The target is the replication protein A 14 kDa subunit of Pomacea canaliculata.

Target sequence: MNSNSSRHRINAALMPKYHGRQVCLLGKAKDVDPNGTYFTLTSSDGRDVRITLNEPLSEYVAGLTEVHGVVQGNSIICDNYVLFSEEASNKFDMVLYNQAVEMMEKAADYYIQGVEQE

Starting binder sequence: KKFIIEALEKIIERAEKKGWPPYYIDFLKKLLEMVKNDDYDSVEYFKQALAKILKESKNENPLAYEILKIIEDLLELLSQ

A model of the two together, with the target as the first chain:
């Protein structure tokens, strides 16, 4: 675990706000590149995100996956990922997770609006 | 602040419907009360309590862990 602070948990809609920053994106992995250099993650808000890997995958990636990385445009440059078991993936309440993500976004907007004008 | 309260209420409601252990529900309800009362002097105690809960939940309840990590981020924001 190479974080000296918590990574911000976001959904795909929040990615532009976090461009260039380290984030945590949780979603369902699919469409893995045959060469293992990228895959698609369906975020908690239902949007698909390209996950680009620094090293080719050495295992099959599918199901609930937690990606840690840096937002770059519409992609995340993945530092690290965590695969969940099939049982955990089936039990995971993505709707509840997205509600929490959106709550955090609203909280951040409230405090950011007090600091920056736009 | 109204949106935070509304969001927490929705999260608690869904967690109750999904049958989350009462320990997690009670924590979330106390957090909601803190926000409603603007009792931000208590934020550090909530942060410490949550850290212990997160340690226990990481392997036993991945859904709760993931949600509570977001709550941890909220507490960090409120503590500035």
């Amino acid at each position: 675990m190479n974080s000296n602070s918590s990574r911000h948990r976001i959904n795909a809609a929040l990615m532009p706000k976090y461009h260039g920053r380290q984030v945590c994106l949780l979603g369902k992995a699919k469409d893995v590149d045959p060469n293992g250099t990228y895959f698609t993650l369906t975020s908690s808000d239902g949007r698909d995100v390209r996950i680009t890997l620094n090293e080719p995958l050495s295992e099959y990636v599918a199901g609930l996956t937690e990606v840690h990385g840096v937002v770059q445009g519409n992609s995340i440059i993945c530092d690290n990922y965590v695969l969940f078991s099939e049982e955990a993936s089936n039990k995971f309440d993505m709707v509840l997770y997205n509600q929490a993500v959106e709550m955090m976004e609203k909280a951040a907007d409230y405090y950011i609006q007090g600091v920056e004008q736009e | 602040k109204k949106f935070i309260i509304e969001a927490l209420e929705k999260i608690i409601e869904r967690a109750e419907k999904k049958g989350w252990p009462p320990y997690y529900i009670d924590f979330l309800k106390k957090l909601l009360e803190m926000v409603k009362n603007d009792d931000y002097d208590s934020v550090e105690y909530f942060k410490q309590a949550l850290a212990k809960i997160l340690k226990e939940s990481k392997n036993e309840n991945p859904l709760a862990y993931e949600i509570l990590k977001i709550i941890e981020d909220l507490l960090e924001l409120l503590s500035q």

All structures and binding effects described here are computed rather than measured.

## Variant 1: p.Arg14Val

Binder Arg14, in helix 1, forms a salt bridge with target Asp93 and lies against Val95 and Leu96. True or false: with p.Arg14Val, the binder no longer binds as well as its parent, the starting sequence.

False; it is predicted to bind about as well, and the parent sequence stays. Valine touches only target Leu96, so the salt bridge appears dispensable.

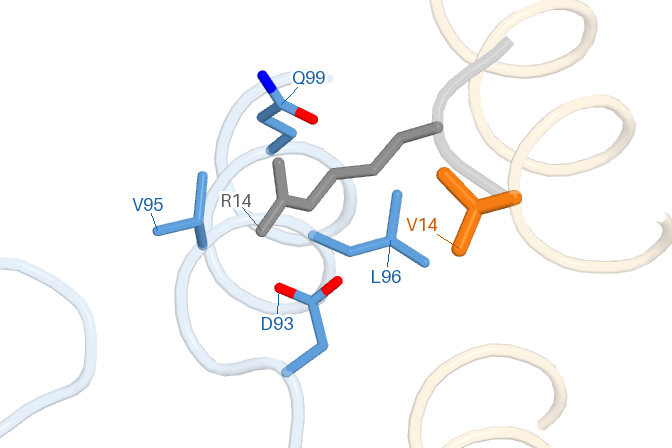
Close-up of p.Arg14Val (old side chain gray, new one orange) with target Asp93, Val95, Leu96 and Gln99 in blue. Here and below, any dashes link polar atoms that lie close in one sampled model; only those that persist from model to model count as bonds in the text.

## Variant 2: p.Ile11Ala

Binder Ile11, in helix 1, sits against target Leu96, Gln99, Ala100 and Met103. True or false: p.Ile11Ala makes a weaker binder.

True, predicted binding is far weaker, and the change is dropped. No reliable bound arrangement emerges. Alanine is probably too small to cover this largely nonpolar stretch of target helix.

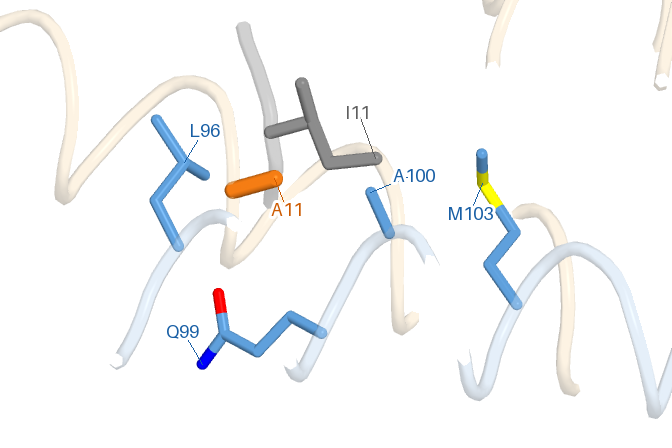
p.Ile11Ala with target Leu96, Gln99, Ala100 and Met103.

## Variant 3: p.Ala7Gly

Binder Ala7, in helix 1, touches target Met103. Does the p.Ala7Gly variant show enhanced affinity over the parent sequence?

No, predicted affinity is comparable, so alanine stays. Glycine only grazes target Met103, suggesting that the lost methyl group contributes little.

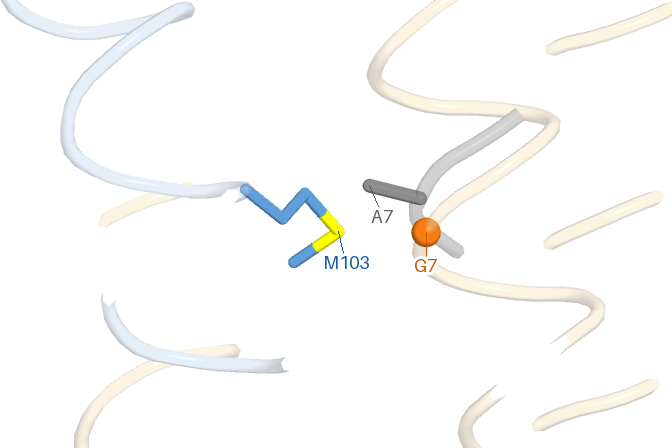
p.Ala7Gly with target Met103.

## Variant 4: p.Phe3Met

Binder Phe3, early in helix 1, rests on target Lys106. True or false: with p.Phe3Met, the binder no longer binds as well as the parent sequence.

False; it is predicted to bind better and becomes the parent sequence. Methionine also rests on target Lys106. Its flexibility may suit the lysine's hydrocarbon stem, though no added contact explains the gain.

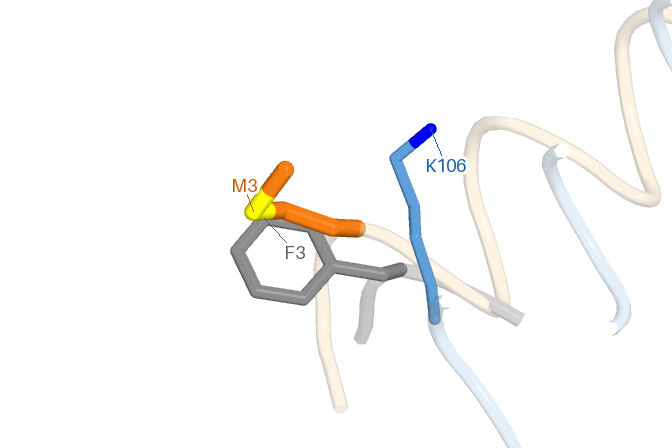
p.Phe3Met with target Lys106.

## Variant 5: p.Leu63Ser

Binder Leu63, in helix 4, contacts Phe92 and Asp93 in a target loop. True or false: p.Leu63Ser weakens binding.

False; predicted binding barely shifts, and leucine is kept. Serine still meets target Phe92 and hydrogen-bonds to the Asp93 backbone, perhaps making up for its smaller nonpolar surface.

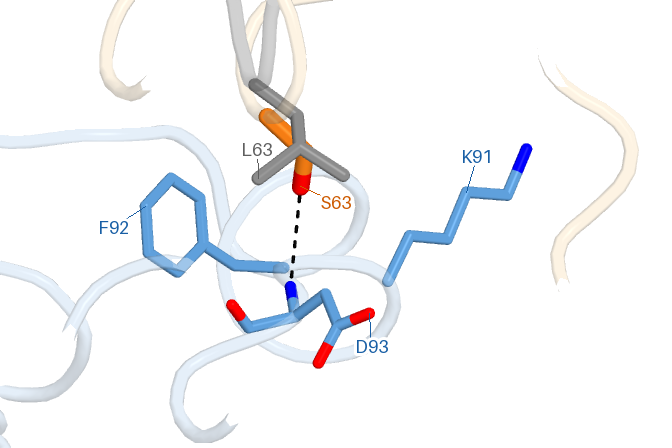
p.Leu63Ser with target Lys91, Phe92 and Asp93.

## Variant 6: p.Leu77Val

Binder Leu77, late in helix 4, lies against target Met104, Ala107 and Tyr111. Does p.Leu77Val enhance affinity?

No, computed affinity is similar, and the parent sequence stands. Valine loses target Ala107 but keeps Met104 and Tyr111, which apparently provide enough hydrophobic contact.

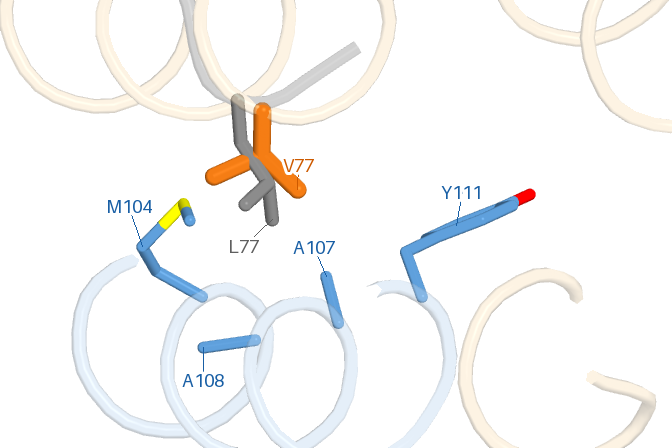
p.Leu77Val with target Met104, Ala107, Ala108 and Tyr111.

## Variant 7: p.Arg14Met

Binder Arg14 pairs with target Asp93 and touches Val95 and Leu96. True or false: with p.Arg14Met, the binder no longer matches the parent sequence in binding.

True, it is predicted to bind far less well and is set aside. Methionine touches only target Leu96, and binder Ile11 loses target Leu96, Gln99 and Ala100. Valine also gave up the salt bridge, so the wider disruption around Ile11 is a likelier cause.

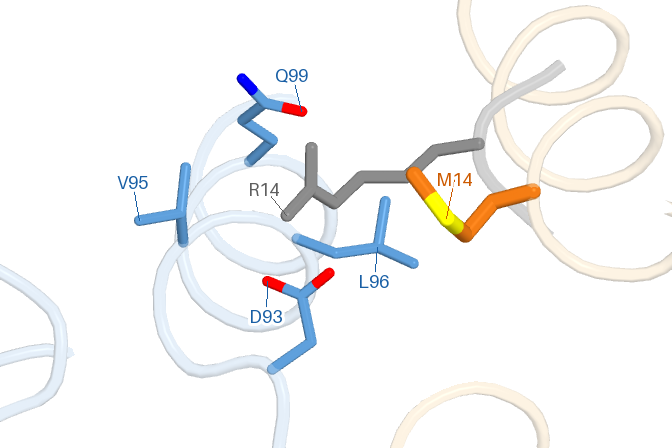
p.Arg14Met with target Asp93, Val95, Leu96 and Gln99.

## Variant 8: p.Glu66Asp

Binder Glu66, in helix 4, forms a salt bridge with target Arg9, touches Phe92 and Tyr97, and lies near the target's own Glu66. True or false: p.Glu66Asp makes a weaker binder.

True, predicted binding is weaker, so glutamate stays. Aspartate keeps the salt bridge and target Tyr97 but loses Phe92, suggesting that reach matters as well as charge.

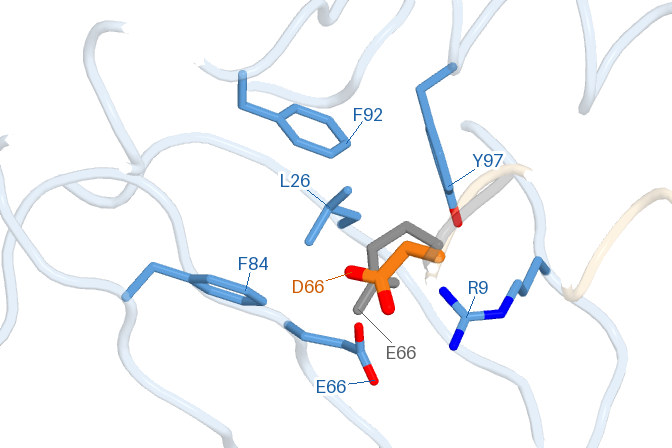
p.Glu66Asp with target Arg9, Glu66, Phe92 and Tyr97.

## Variant 9: p.Ile11Gln + p.Ile71Phe + p.Leu77Tyr

Binder Ile11 covers target Leu96, Gln99, Ala100 and Met103. In helix 4, binder Ile71 grazes target Met103, and Leu77 meets Met104, Ala107 and Tyr111. Does this variant show enhanced affinity?

No, predicted affinity is greatly diminished, and all three changes are dropped. The binder finds no dependable placement. Polar glutamine at a nonpolar site is a plausible cause, but either new ring could also crowd the interface.

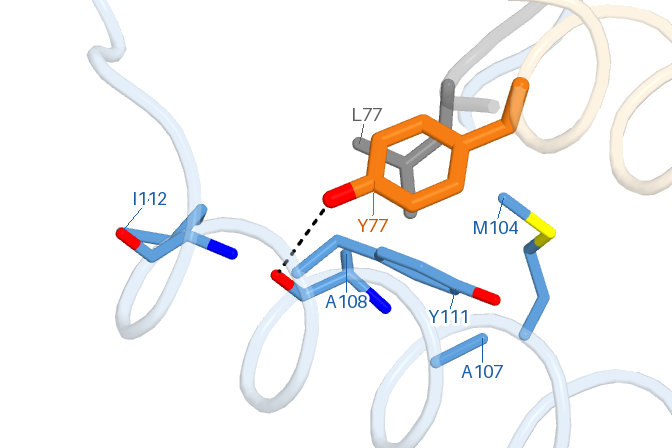
p.Leu77Tyr with target Met104, Ala107, Tyr111 and Ile112.

## Variant 10: p.Lys10Arg + p.Glu66Arg + p.Leu78Phe

Binder Lys10, in helix 1, brushes target Gln99. Binder Glu66 contacts target Arg9, Phe92 and Tyr97, and binder Leu78, in helix 4, touches target Tyr111. True or false: with these changes, the binder no longer binds as well.

True, modelled binding is poorer, and the parent sequence remains. Positions 10 and 78 keep their contacts. Binder Arg66 pairs with target Glu66 and touches Phe84 and Tyr97, but loses Phe92 and faces the positive Arg9. That repulsion may contribute, although no change is isolated.

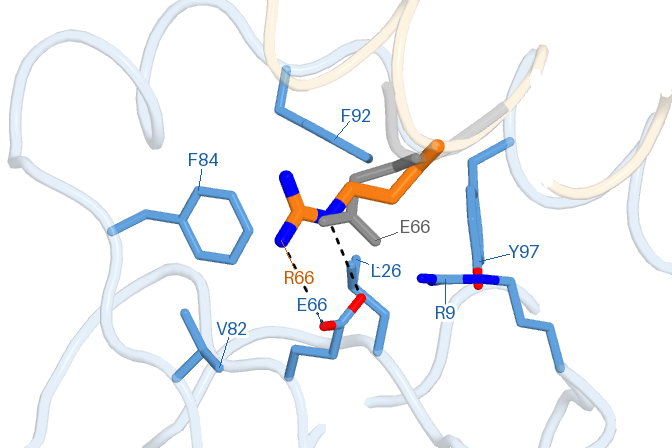
p.Glu66Arg with target Arg9, Glu66, Phe84, Phe92 and Tyr97.

## Variant 11: p.Lys1Gly + p.Ile25Val + p.Pro62Leu

The binder's terminal Lys1 touches target Tyr110, its Ile25 in helix 2 has no lasting target contact, and its Pro62 in helix 4 meets target Phe84. True or false: these changes weaken binding.

False, predicted binding is stronger, and all three enter the parent sequence. Gly1 only skims target Tyr110, Val25 stays off the interface, and Leu62 reaches both target Phe84 and Phe92. Covering this aromatic pair may help, but the credit cannot be assigned to one change.

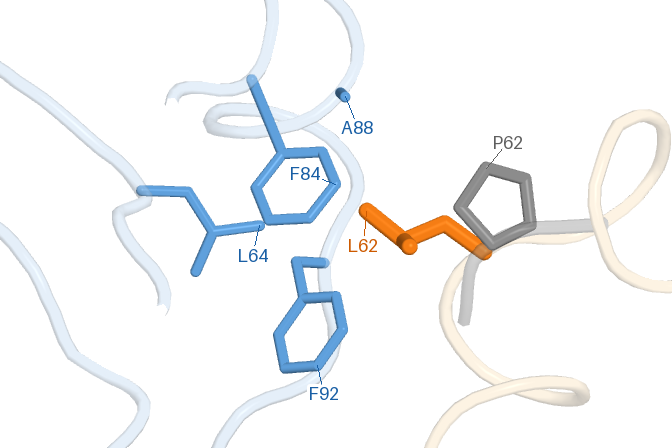
p.Pro62Leu with target Leu64, Phe84, Ala88 and Phe92.

## Variant 12: p.Gly1Lys + p.Glu66Gln + p.Ile67Val

Binder Gly1 skims target Tyr110, and binder Glu66 contacts target Arg9, Phe92 and Tyr97. Binder Ile67, in helix 4, sits against target Leu96, Tyr97 and Ala100. Does this variant show enhanced affinity?

No, computed affinity falls sharply, and none of the changes is kept. Lys1 regains target Tyr110, neutral Gln66 keeps both aromatic contacts without the salt bridge, and Val67 retains only Leu96. Lost charge pairing and thinner packing could both contribute.

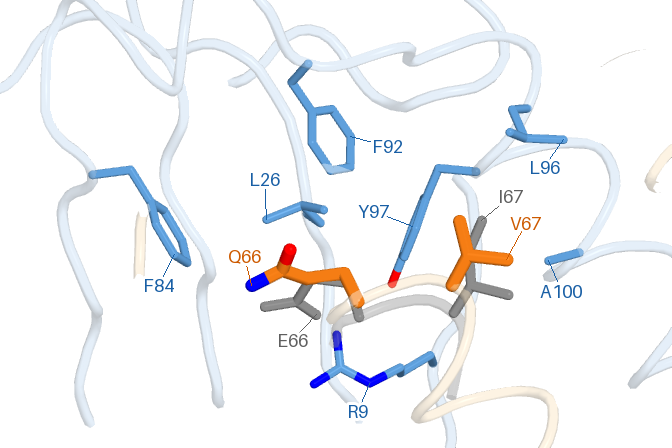
p.Glu66Gln + p.Ile67Val with target Arg9, Phe92, Leu96, Tyr97 and Ala100.

## Variant 13: p.Gly1Leu + p.Ile11Lys + p.Ile67Thr

Binder Gly1 lies at the edge of target Tyr110. Binder Ile11 and Ile67 share target Leu96 and Ala100, with Ile11 also meeting Gln99 and Met103, and Ile67 meeting Tyr97. True or false: this variant no longer binds as well as the parent sequence.

True, it is predicted to bind much less well and is discarded. No trustworthy complex is modelled. Placing charged and polar groups on the same hydrophobic patch is a likely cause, though the three effects cannot be separated here.

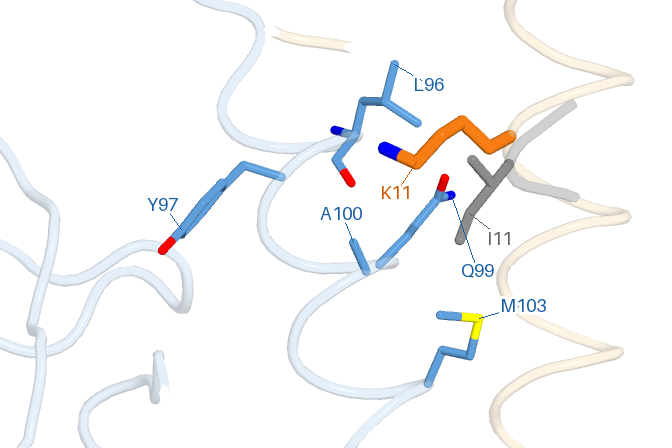
p.Ile11Lys, laid onto the earlier design's pose, with target Leu96, Tyr97, Gln99, Ala100 and Met103.

## Variant 14: p.Ile70Leu

Binder Ile70, in helix 4, nestles among target Arg9, Tyr97, Ala100, Val101 and Met104. True or false: p.Ile70Leu makes a weaker binder.

True, predicted binding is far weaker, so isoleucine stays. Leucine loses target Tyr97 and Met104, while binder Ile11 loses target Leu96 and Gln99. The two side chains are isomers, so this site probably selects for branching shape.

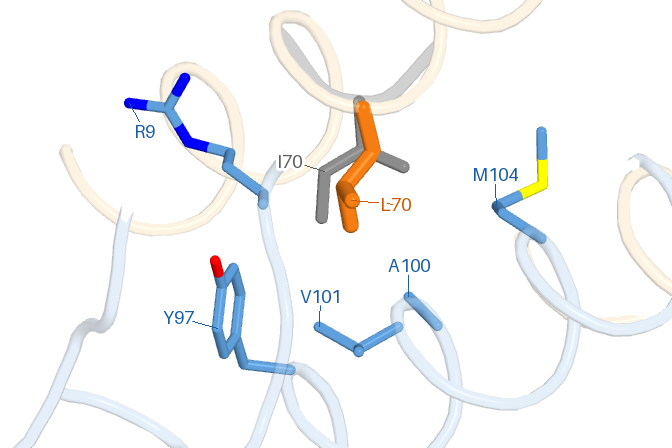
p.Ile70Leu with target Arg9, Tyr97, Ala100, Val101 and Met104.

## Variant 15: p.Ile4Ala

Binder Ile4, in helix 1, touches target Ala107. Does p.Ile4Ala enhance affinity?

No, predicted affinity is much diminished, and the change is dropped. Alanine makes no persistent target contact. Opposite a residue as small as target Ala107, the binder probably has to supply the bulk.

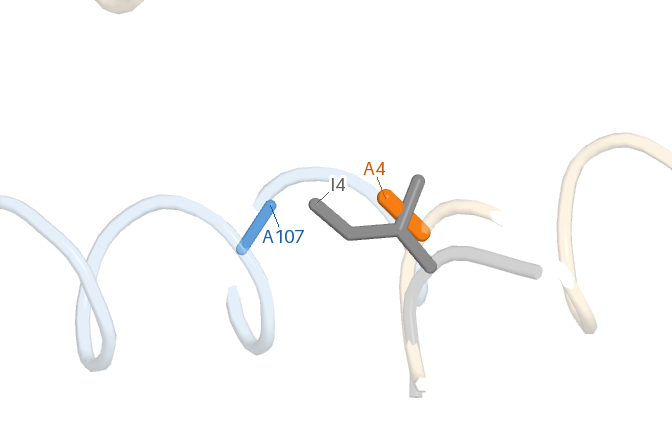
p.Ile4Ala with target Ala107.

## Variant 16: p.Leu77Asn

Binder Leu77 contacts target Met104, Ala107 and Tyr111. True or false: with p.Leu77Asn, the binder no longer binds as well.

True, computed binding is far poorer, and leucine remains. Asparagine loses all three partners and only brushes target His8 as the binder shifts position. Since valine was tolerated, nonpolar character seems to matter more than exact size.

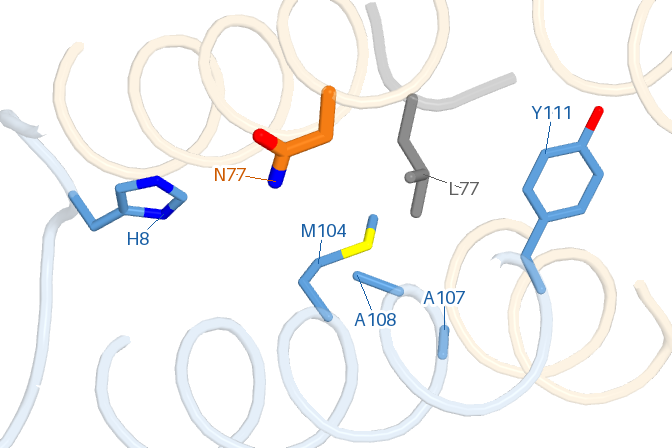
p.Leu77Asn with target His8, Met104, Ala107 and Tyr111.

## Variant 17: p.Leu68Phe

Binder Leu68, in helix 4, has no consistent contact with the target. True or false: p.Leu68Phe weakens binding.

False, predicted binding strengthens, and this becomes the parent sequence. Phenylalanine also stays off the target, but binder Ile4 now reaches target Tyr111, and binder Tyr40, in a loop, hydrogen-bonds to that same tyrosine. The ring may act indirectly by adjusting how the binder's helices fit together.

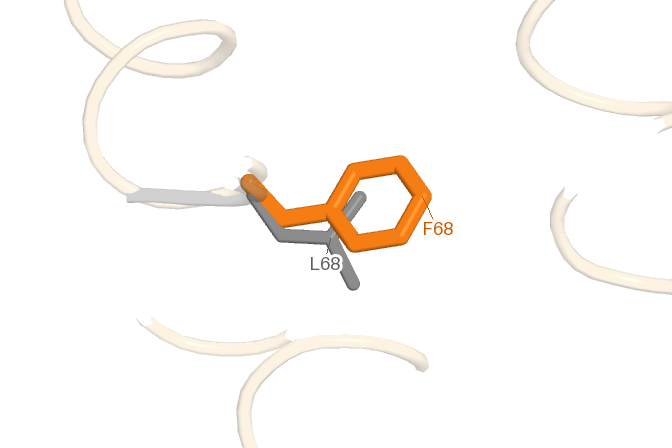
p.Leu68Phe, with no target residue close enough to be drawn.

## Variant 18: p.Ile11Lys

Binder Ile11 still covers target Leu96, Gln99, Ala100 and Met103. Does p.Ile11Lys alone enhance affinity over the parent sequence?

No, predicted affinity is greatly diminished, and isoleucine is retained. No credible bound arrangement appears, probably because lysine would bury an unpaired charge. This change could by itself account for the result of variant 13.

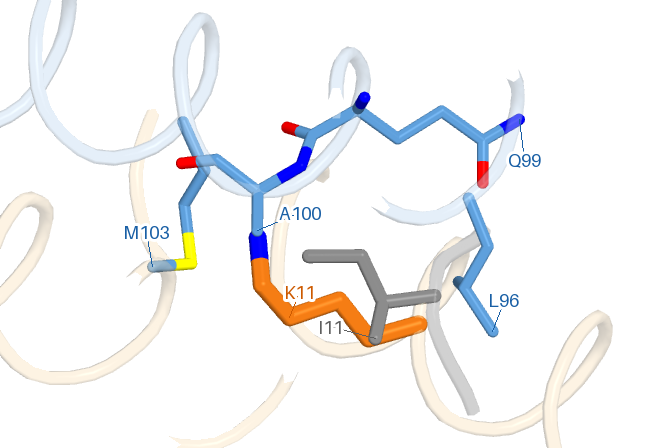
p.Ile11Lys, laid onto the earlier design's pose, with target Leu96, Gln99, Ala100 and Met103.

## The final design

The best design is variant 17, which carries p.Lys1Gly + p.Phe3Met + p.Ile25Val + p.Pro62Leu + p.Leu68Phe. It is predicted to bind far better than the starting sequence, with a confidently modelled interface.

Final binder sequence: GKMIIEALEKIIERAEKKGWPPYYVDFLKKLLEMVKNDDYDSVEYFKQALAKILKESKNENLLAYEIFKIIEDLLELLSQ

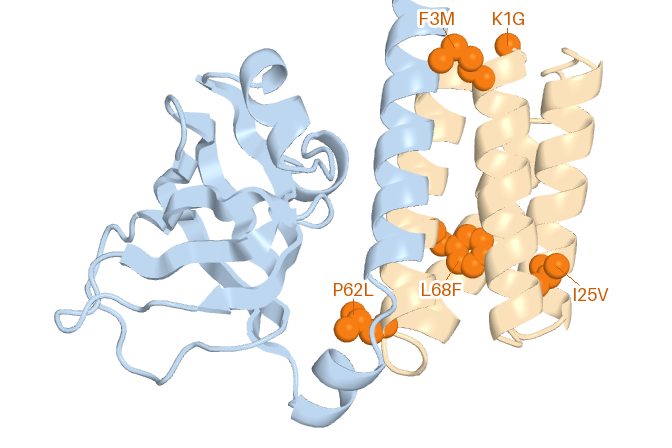
The final complex, with the target pale blue, the binder pale orange and side chains that differ from the start as orange spheres.

## What this target wants

The predictions favor hydrophobic side chains from binder helices 1 and 4 along the target helix running from Leu96 to Tyr111. In the binder, they favor isoleucine at 11 and 70, a bulky nonpolar residue at 4, and leucine or valine at 77. Glutamate at 66 does best among the residues tried, reaching both target Arg9 and Phe92. Binder Met3 and Phe68 each improve predicted binding, while support for Leu62 and Ile67 comes only from combined changes.

Binder positions 7 and 63 tolerate smaller residues, and 14 accepts valine but not methionine. The predictions argue against shrinking 4, 11 or 66, putting a charge at 11 or a polar group at 77, and swapping isoleucine for leucine at 70.